# Mutating an antibody Fv against a SpoVG family protein

The target, a SpoVG family protein from Hyphomicrobiales: MQIIAIRPETGGRTLARFDLQLVGGVRLYNLKLMERPDGSRRVFAPSAFGSAAATFQTEVAQEIVRAAGVALGEKTSDRSAA

The starting Fv: VH: QVQLQESGPGLVKPSETLSLTCTVSGFSIRRSMWHWVRQAPGKGLEWLGVILRTGNTLYNTPFTSRLTISVDTSKNQFSLKLSSVTAADTAVYYCARLEGDAFAHWGQGTLVTVSS VL: EIVLTQSPDFQSVTPKEKVTITCRASQSVSNYLHWYQQKPDQSPKLLIKHASTLESGIPSRFSGSGSGTDFTLTINSLEAEDAATYYCQQGFSLPYTFGQGTKLEIK

Predicted structure:
Amino acid sequence: MQIIAIRPETGGRTLARFDLQLVGGVRLYNLKLMERPDGSRRVFAPSAFGSAAATFQTEVAQEIVRAAGVALGEKTSDRSAA
Amino acid sequence: QVQLQESGPGLVKPSETLSLTCTVSGFSIRRSMWHWVRQAPGKGLEWLGVILRTGNTLYNTPFTSRLTISVDTSKNQFSLKLSSVTAADTAVYYCARLEGDAFAHWGQGTLVTVSS
Amino acid sequence: EIVLTQSPDFQSVTPKEKVTITCRASQSVSNYLHWYQQKPDQSPKLLIKHASTLESGIPSRFSGSGSGTDFTLTINSLEAEDAATYYCQQGFSLPYTFGQGTKLEIK
């Protein structure tokens, strides 16, 4: 998977919005990287008609969060301790 | 009202380090990300980099090895250091802040001349 | 890197005429395209955000349109104070980039 575009946010719990390329030609747009008060991070798809447009299994969500972190300047070797 | 003001030496010798400070008023520096943009005389605007709320930095590709952006929270300031300067680094340097995703807030700019 | 190409580079314009400046992106930037005005010895000033949203305090003679790769800034009935250089900027993805600028002068 690959980050296509990333837009850091100025305030709030959202660190960035980003666009993601999955295998098989699937592209997801305007995903949200959020940081909780405990420092943990979550990824969310945009909502449509009161529901999230997509959800992610835990392992997939963790991989997406790592990729977004790298796109925001985090080093891969430095992230393993978090 | 967020206000930004650049300060630092206006003259830097070739091969030395350009060092600038942006003083932020009316907003806590820890609560936002902060950008540097420059403009060579008679030329266009060039985005240099950003320091994120996380403390991580992202630099435009040509500057990855020479640019350092940092924050001093006790003084409510962020800074730019550009090493190994040449005449090509002569420019007006602006600090800037996004509101949403557009640059709504700019400092007044400070000219830095690289000359012997 | 997303390259923004403005047209024209320079234009000399009669007051009260309509001015059109274009910005073309090397790839889609959705609506994350912003316009700035810069007068001599001044900082850039945000005019239009998200292709078409007029910033507060900007005269209504300014308007923007477009999405994806092709964008337009329009000044209806140009005034003397509009003599400046105009820049487009993409906020779609880091690294952020600017167009090369369009300088407007008054005849």

Numbering is sequential along each chain. Antibody residues are marked heavy or light, and all others belong to the target.

The site ran along a strand, A5 to P8, into a loop, E9 to T14, and included a helix end at L72 with neighbouring G73 and E74. CDR-L3 lay along the strand, CDR-H1 met the start of the loop, and CDR-H2 reached both loop and helix end. All structures and binding outcomes here were computed, not measured.

## 1. Heavy M33 and G100

With heavy M33->S and heavy G100->N, the design came out behind the start in the prediction. In CDR-H1, methionine had rested against P8 and E9, whereas serine only grazed E9. The CDR-H3 asparagine found no lasting partner, heavy R53 let go of T10, and heavy D101 came near the similarly charged E9. Lost packing and repulsion may both have contributed, and neither mutation was kept.

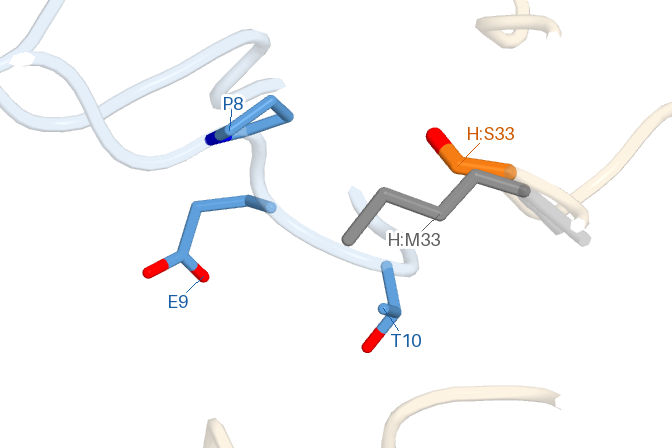
Heavy M33->S beside P8, E9 and T10, with the old side chain gray, the new one orange and target residues blue. The close-ups each come from a single predicted structure, whose polar contacts are dashed; some don't hold up in repeat predictions, and the text doesn't count them.

## 2. Light G91

Light G91->D fell far behind the starting design in the prediction. This CDR-L3 glycine had brushed R7, but the mutant could not be placed reliably on the target. Although aspartate can pair with arginine, there may have been no room for it here.

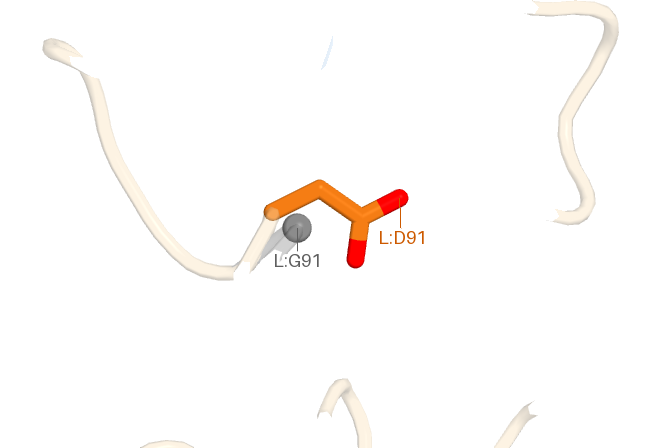
Light G91->D, laid onto the earlier design's pose.

## 3. Heavy N56

The modelled interface deteriorated sharply with heavy N56->L, and the start remained the running best. The CDR-H2 asparagine had lain against G73 and E74, while leucine gave no dependable binding arrangement. A hydrophobic side chain perhaps suited this polar patch poorly.

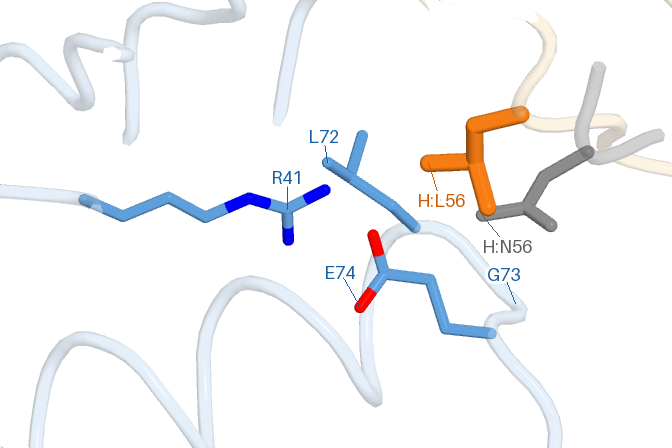
Heavy N56->L with target R41, L72, G73 and E74.

## 4. Light F92

Light F92->Y improved the modelled interface and became the running best. This CDR-L3 residue kept its packing on A5 and its backbone hydrogen bond to R7. It also now packed against R7 and D19 and hydrogen-bonded to D19. The added hydroxyl, a good donor to a carboxylate, probably explained the gain.

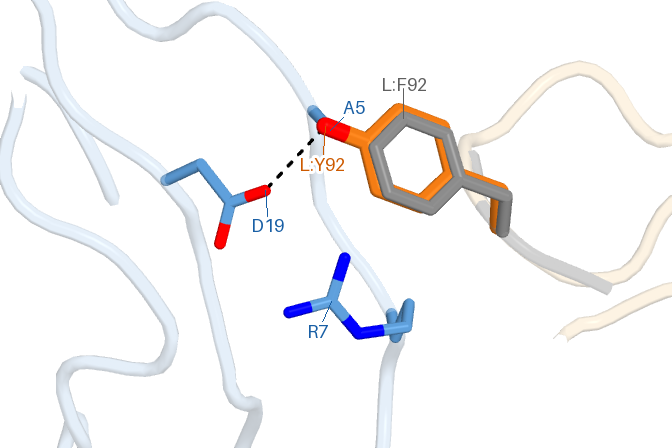
Light F92->Y with target A5, R7 and D19.

## 5. Heavy R53, light Y92 and L94

This round combined heavy R53->Q, light Y92->F and light L94->V, and came out far behind the running best in the prediction. In CDR-H2, heavy R53 had hydrogen-bonded to the backbone of E9, T10, G12 and T14, while light L94 had paired backbones with I6 and touched P8. No trustworthy complex emerged. Glutamine lacks arginine's reach and phenylalanine cannot donate a side-chain hydrogen bond to D19, but the effects could not be separated.

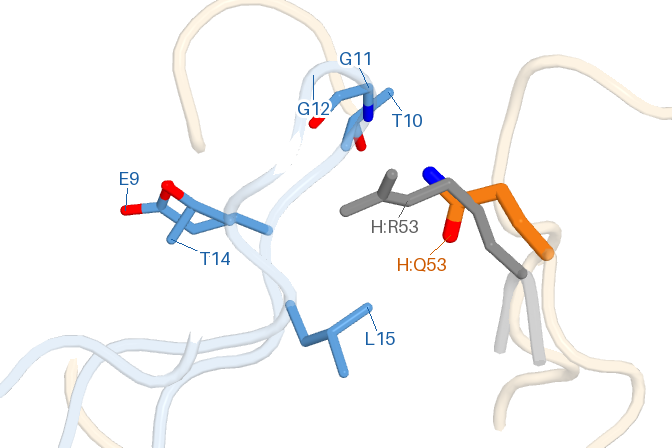
Heavy R53->Q with target E9, T10, G11, G12, T14 and L15.

## 6. Heavy M33

Heavy M33->D left the prediction about level and was not kept. Methionine's packing on P8, E9 and T10 dwindled to glancing contact, and heavy R53 stopped packing on T10 and G11. Methionine's bulk thus seemed dispensable, which cautioned against blaming round 1 on that loss alone.

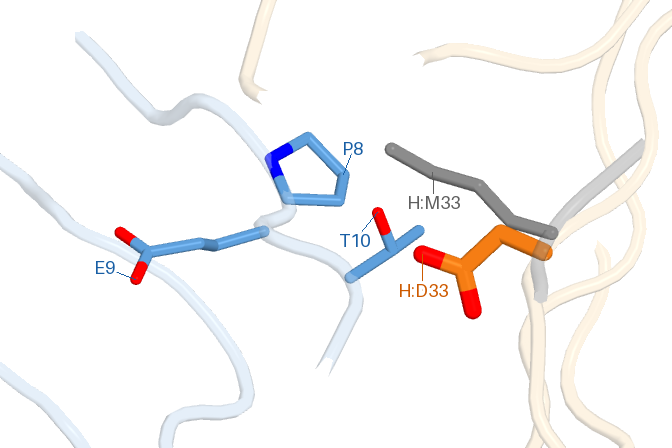
Heavy M33->D with target P8, E9 and T10.

## 7. Heavy M33 and light S30

Together, heavy M33->N and light S30->F came out ahead in the prediction, and both were carried forward. In CDR-L1, serine had made no stable contact, but phenylalanine reached Y29. Heavy N33 packed only on T10, and heavy R53 lost its E9 hydrogen bond and G11 packing. The new aromatic contact may have outweighed these losses, though neither mutation was tested alone.

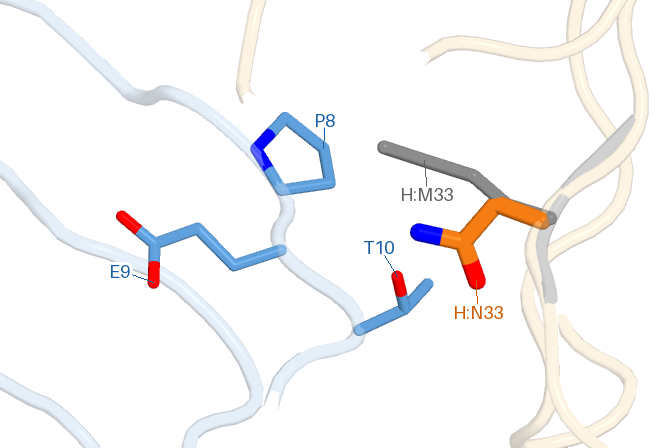
Heavy M33->N with target P8, E9 and T10.

## 8. Heavy L52 and light Y96

After heavy L52->V and light Y96->M, the modelled interface deteriorated, so both were dropped. The CDR-H2 leucine had bridged P8 and L72, whereas the shorter valine reached only P8. Methionine lost the CDR-L3 tyrosine's faint contact with R7 and P8. Heavy N33 also left T10, and heavy N56 lost a hydrogen bond to E74. The broken hydrophobic bridge was one plausible cause.

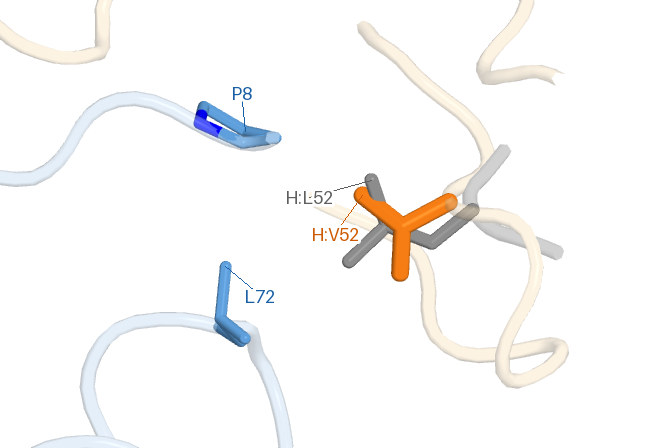
Heavy L52->V with target P8 and L72.

## 9. Heavy R53, light Y32 and Y96

Heavy R53->Q, light Y32->V and light Y96->H put the design far behind the running best in the prediction. Heavy R53 had gripped the backbone of G12 and T14, light Y32 in CDR-L1 had leaned on R7, and light Y96 had skimmed R7 and P8. The mutant's placement was uncertain, possibly because its holds on loop and strand weakened together.

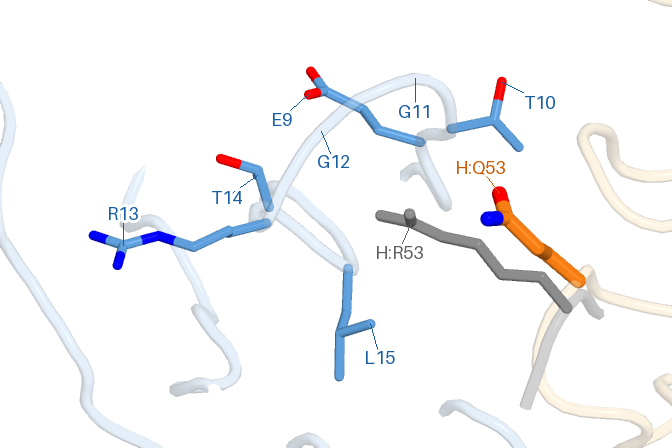
Heavy R53->Q with target residues E9 through L15.

## 10. Heavy N33

Heavy N33->Y caused a large deterioration in the modelled interface and was discarded. Where asparagine had packed only on T10, tyrosine covered P8, E9 and T10 and hydrogen-bonded to the backbone of E9 and L15. Heavy R53 regained its E9 bond but stopped packing on T10, and heavy T54 lost contact with L15. These contacts did not readily explain the result, although the ring may have crowded CDR-H2.

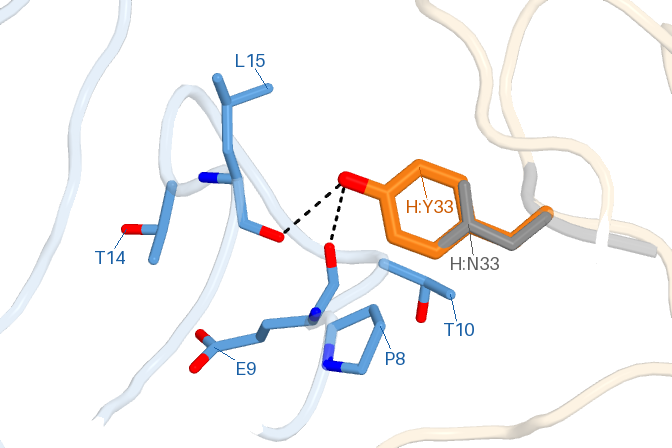
Heavy N33->Y with target P8, E9, T10, T14 and L15.

## 11. Light Y92

On its own, light Y92->F came out behind in the prediction, so tyrosine stayed. The ring still met A5 and R7 but lost D19, and light S93 and light L94 lost their hydrogen bonds to the I6 backbone. This suggested that the hydroxyl helped hold CDR-L3 against the strand.

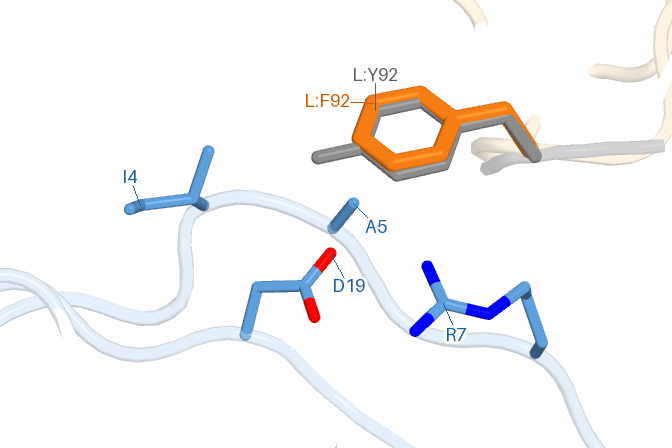
Light Y92->F with target I4, A5, R7 and D19.

## 12. Heavy N56 and light Y92

Pairing heavy N56->M with light Y92->Q left the design far behind the running best in the prediction. No reliable docking was found. The mutations removed the amide that had bonded to E74 and the aromatic side chain that had spanned A5, R7 and D19, and either loss could have mattered.

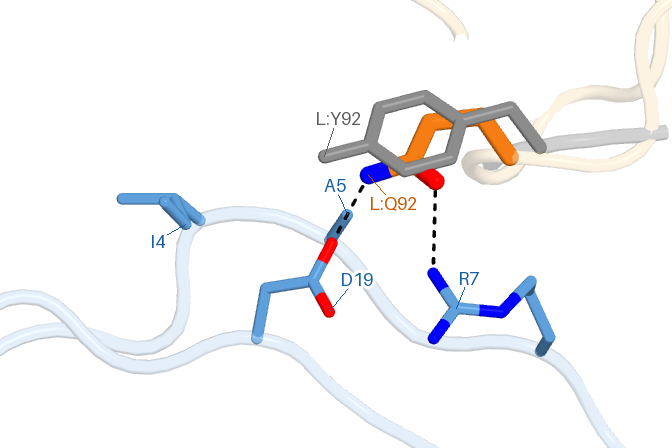
Light Y92->Q with target I4, A5, R7 and D19.

## 13. Heavy S32 and L58, light Y96

The prediction was essentially unchanged by heavy S32->T, heavy L58->I and light Y96->E, and none was retained. In CDR-H1, threonine turned a slight touch on T10 into a hydrogen bond to its backbone. In CDR-H2, isoleucine kept L72 but lost G73, while light E96 made no persistent contact. Heavy R53 recovered E9 and G11 as heavy N33 left T10, so gains and losses may have cancelled.

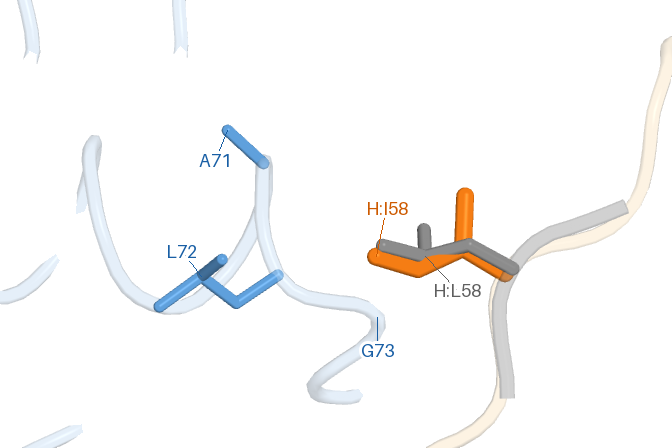
Heavy L58->I with target A71, L72 and G73.

## 14. Heavy N33, light S52 and Y92

With heavy N33->S, light S52->T and light Y92->F, the modelled interface deteriorated greatly, and the running best stood. Heavy S33 only brushed E9 and T10, and light position 52, in CDR-L2, stayed out of steady contact. Heavy L98 gained a backbone hydrogen bond to T10, but heavy R53 no longer packed there. The bonds to D19 and I6 vanished as in round 11, probably accounting for part of the decline.

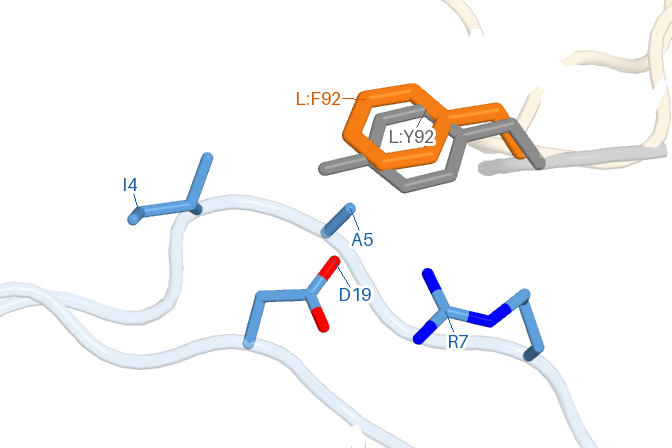
Light Y92->F with target I4, A5, R7 and D19.

## 15. Heavy R31 and L58, light S93

Heavy R31->K, heavy L58->V and light S93->N came out ahead in the prediction and were all kept. Lysine in CDR-H1 grazed T10 as arginine had, and valine held L72 but released G73. Asparagine, like serine, packed on A5 and bonded to the I6 backbone. Such similar contacts left the gain unexplained.

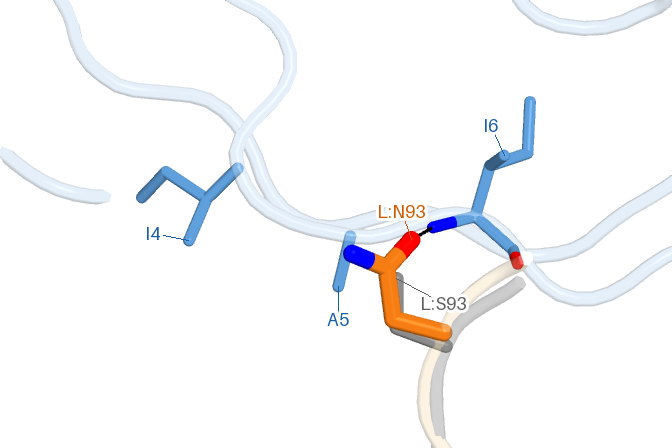
Light S93->N with target I4, A5 and I6.

## What the target wanted

The round 15 design was the overall best, far ahead of the start and with a confidently predicted interface. It carried heavy R31->K, M33->N and L58->V, and light S30->F, F92->Y and S93->N.

Its sequence: VH: QVQLQESGPGLVKPSETLSLTCTVSGFSIRKSNWHWVRQAPGKGLEWLGVILRTGNTVYNTPFTSRLTISVDTSKNQFSLKLSSVTAADTAVYYCARLEGDAFAHWGQGTLVTVSS VL: EIVLTQSPDFQSVTPKEKVTITCRASQSVFNYLHWYQQKPDQSPKLLIKHASTLESGIPSRFSGSGSGTDFTLTINSLEAEDAATYYCQQGYNLPYTFGQGTKLEIK

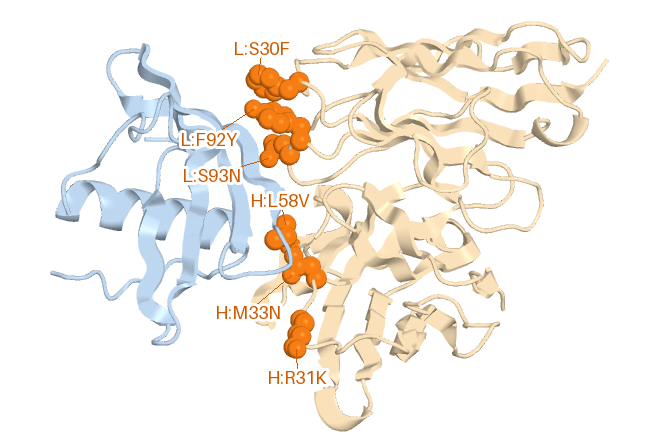
The final complex, with the target pale blue, the binder pale orange and side chains that differ from the start as orange spheres.

Along the strand, the predictions favored tyrosine at light 92, bonded to D19, the clearest preference isolated by single mutations. Beside it, a small polar residue at light 93 and the backbone of light L94 held I6. Aromatic rings at light 30 and 32 met Y29 and R7.

On the heavy chain, the favored design offered arginine at 53 to the loop backbone, asparagine at 33 to T10, and asparagine at 56 to E74. Heavy L52 bridged P8 and L72, while leucine, isoleucine and valine at heavy 58 all reached L72. Most of this evidence came from combined mutations.

The predictions argued directly against aspartate at light 91, leucine at heavy 56, tyrosine at heavy 33 and removal of the light Y92 hydroxyl.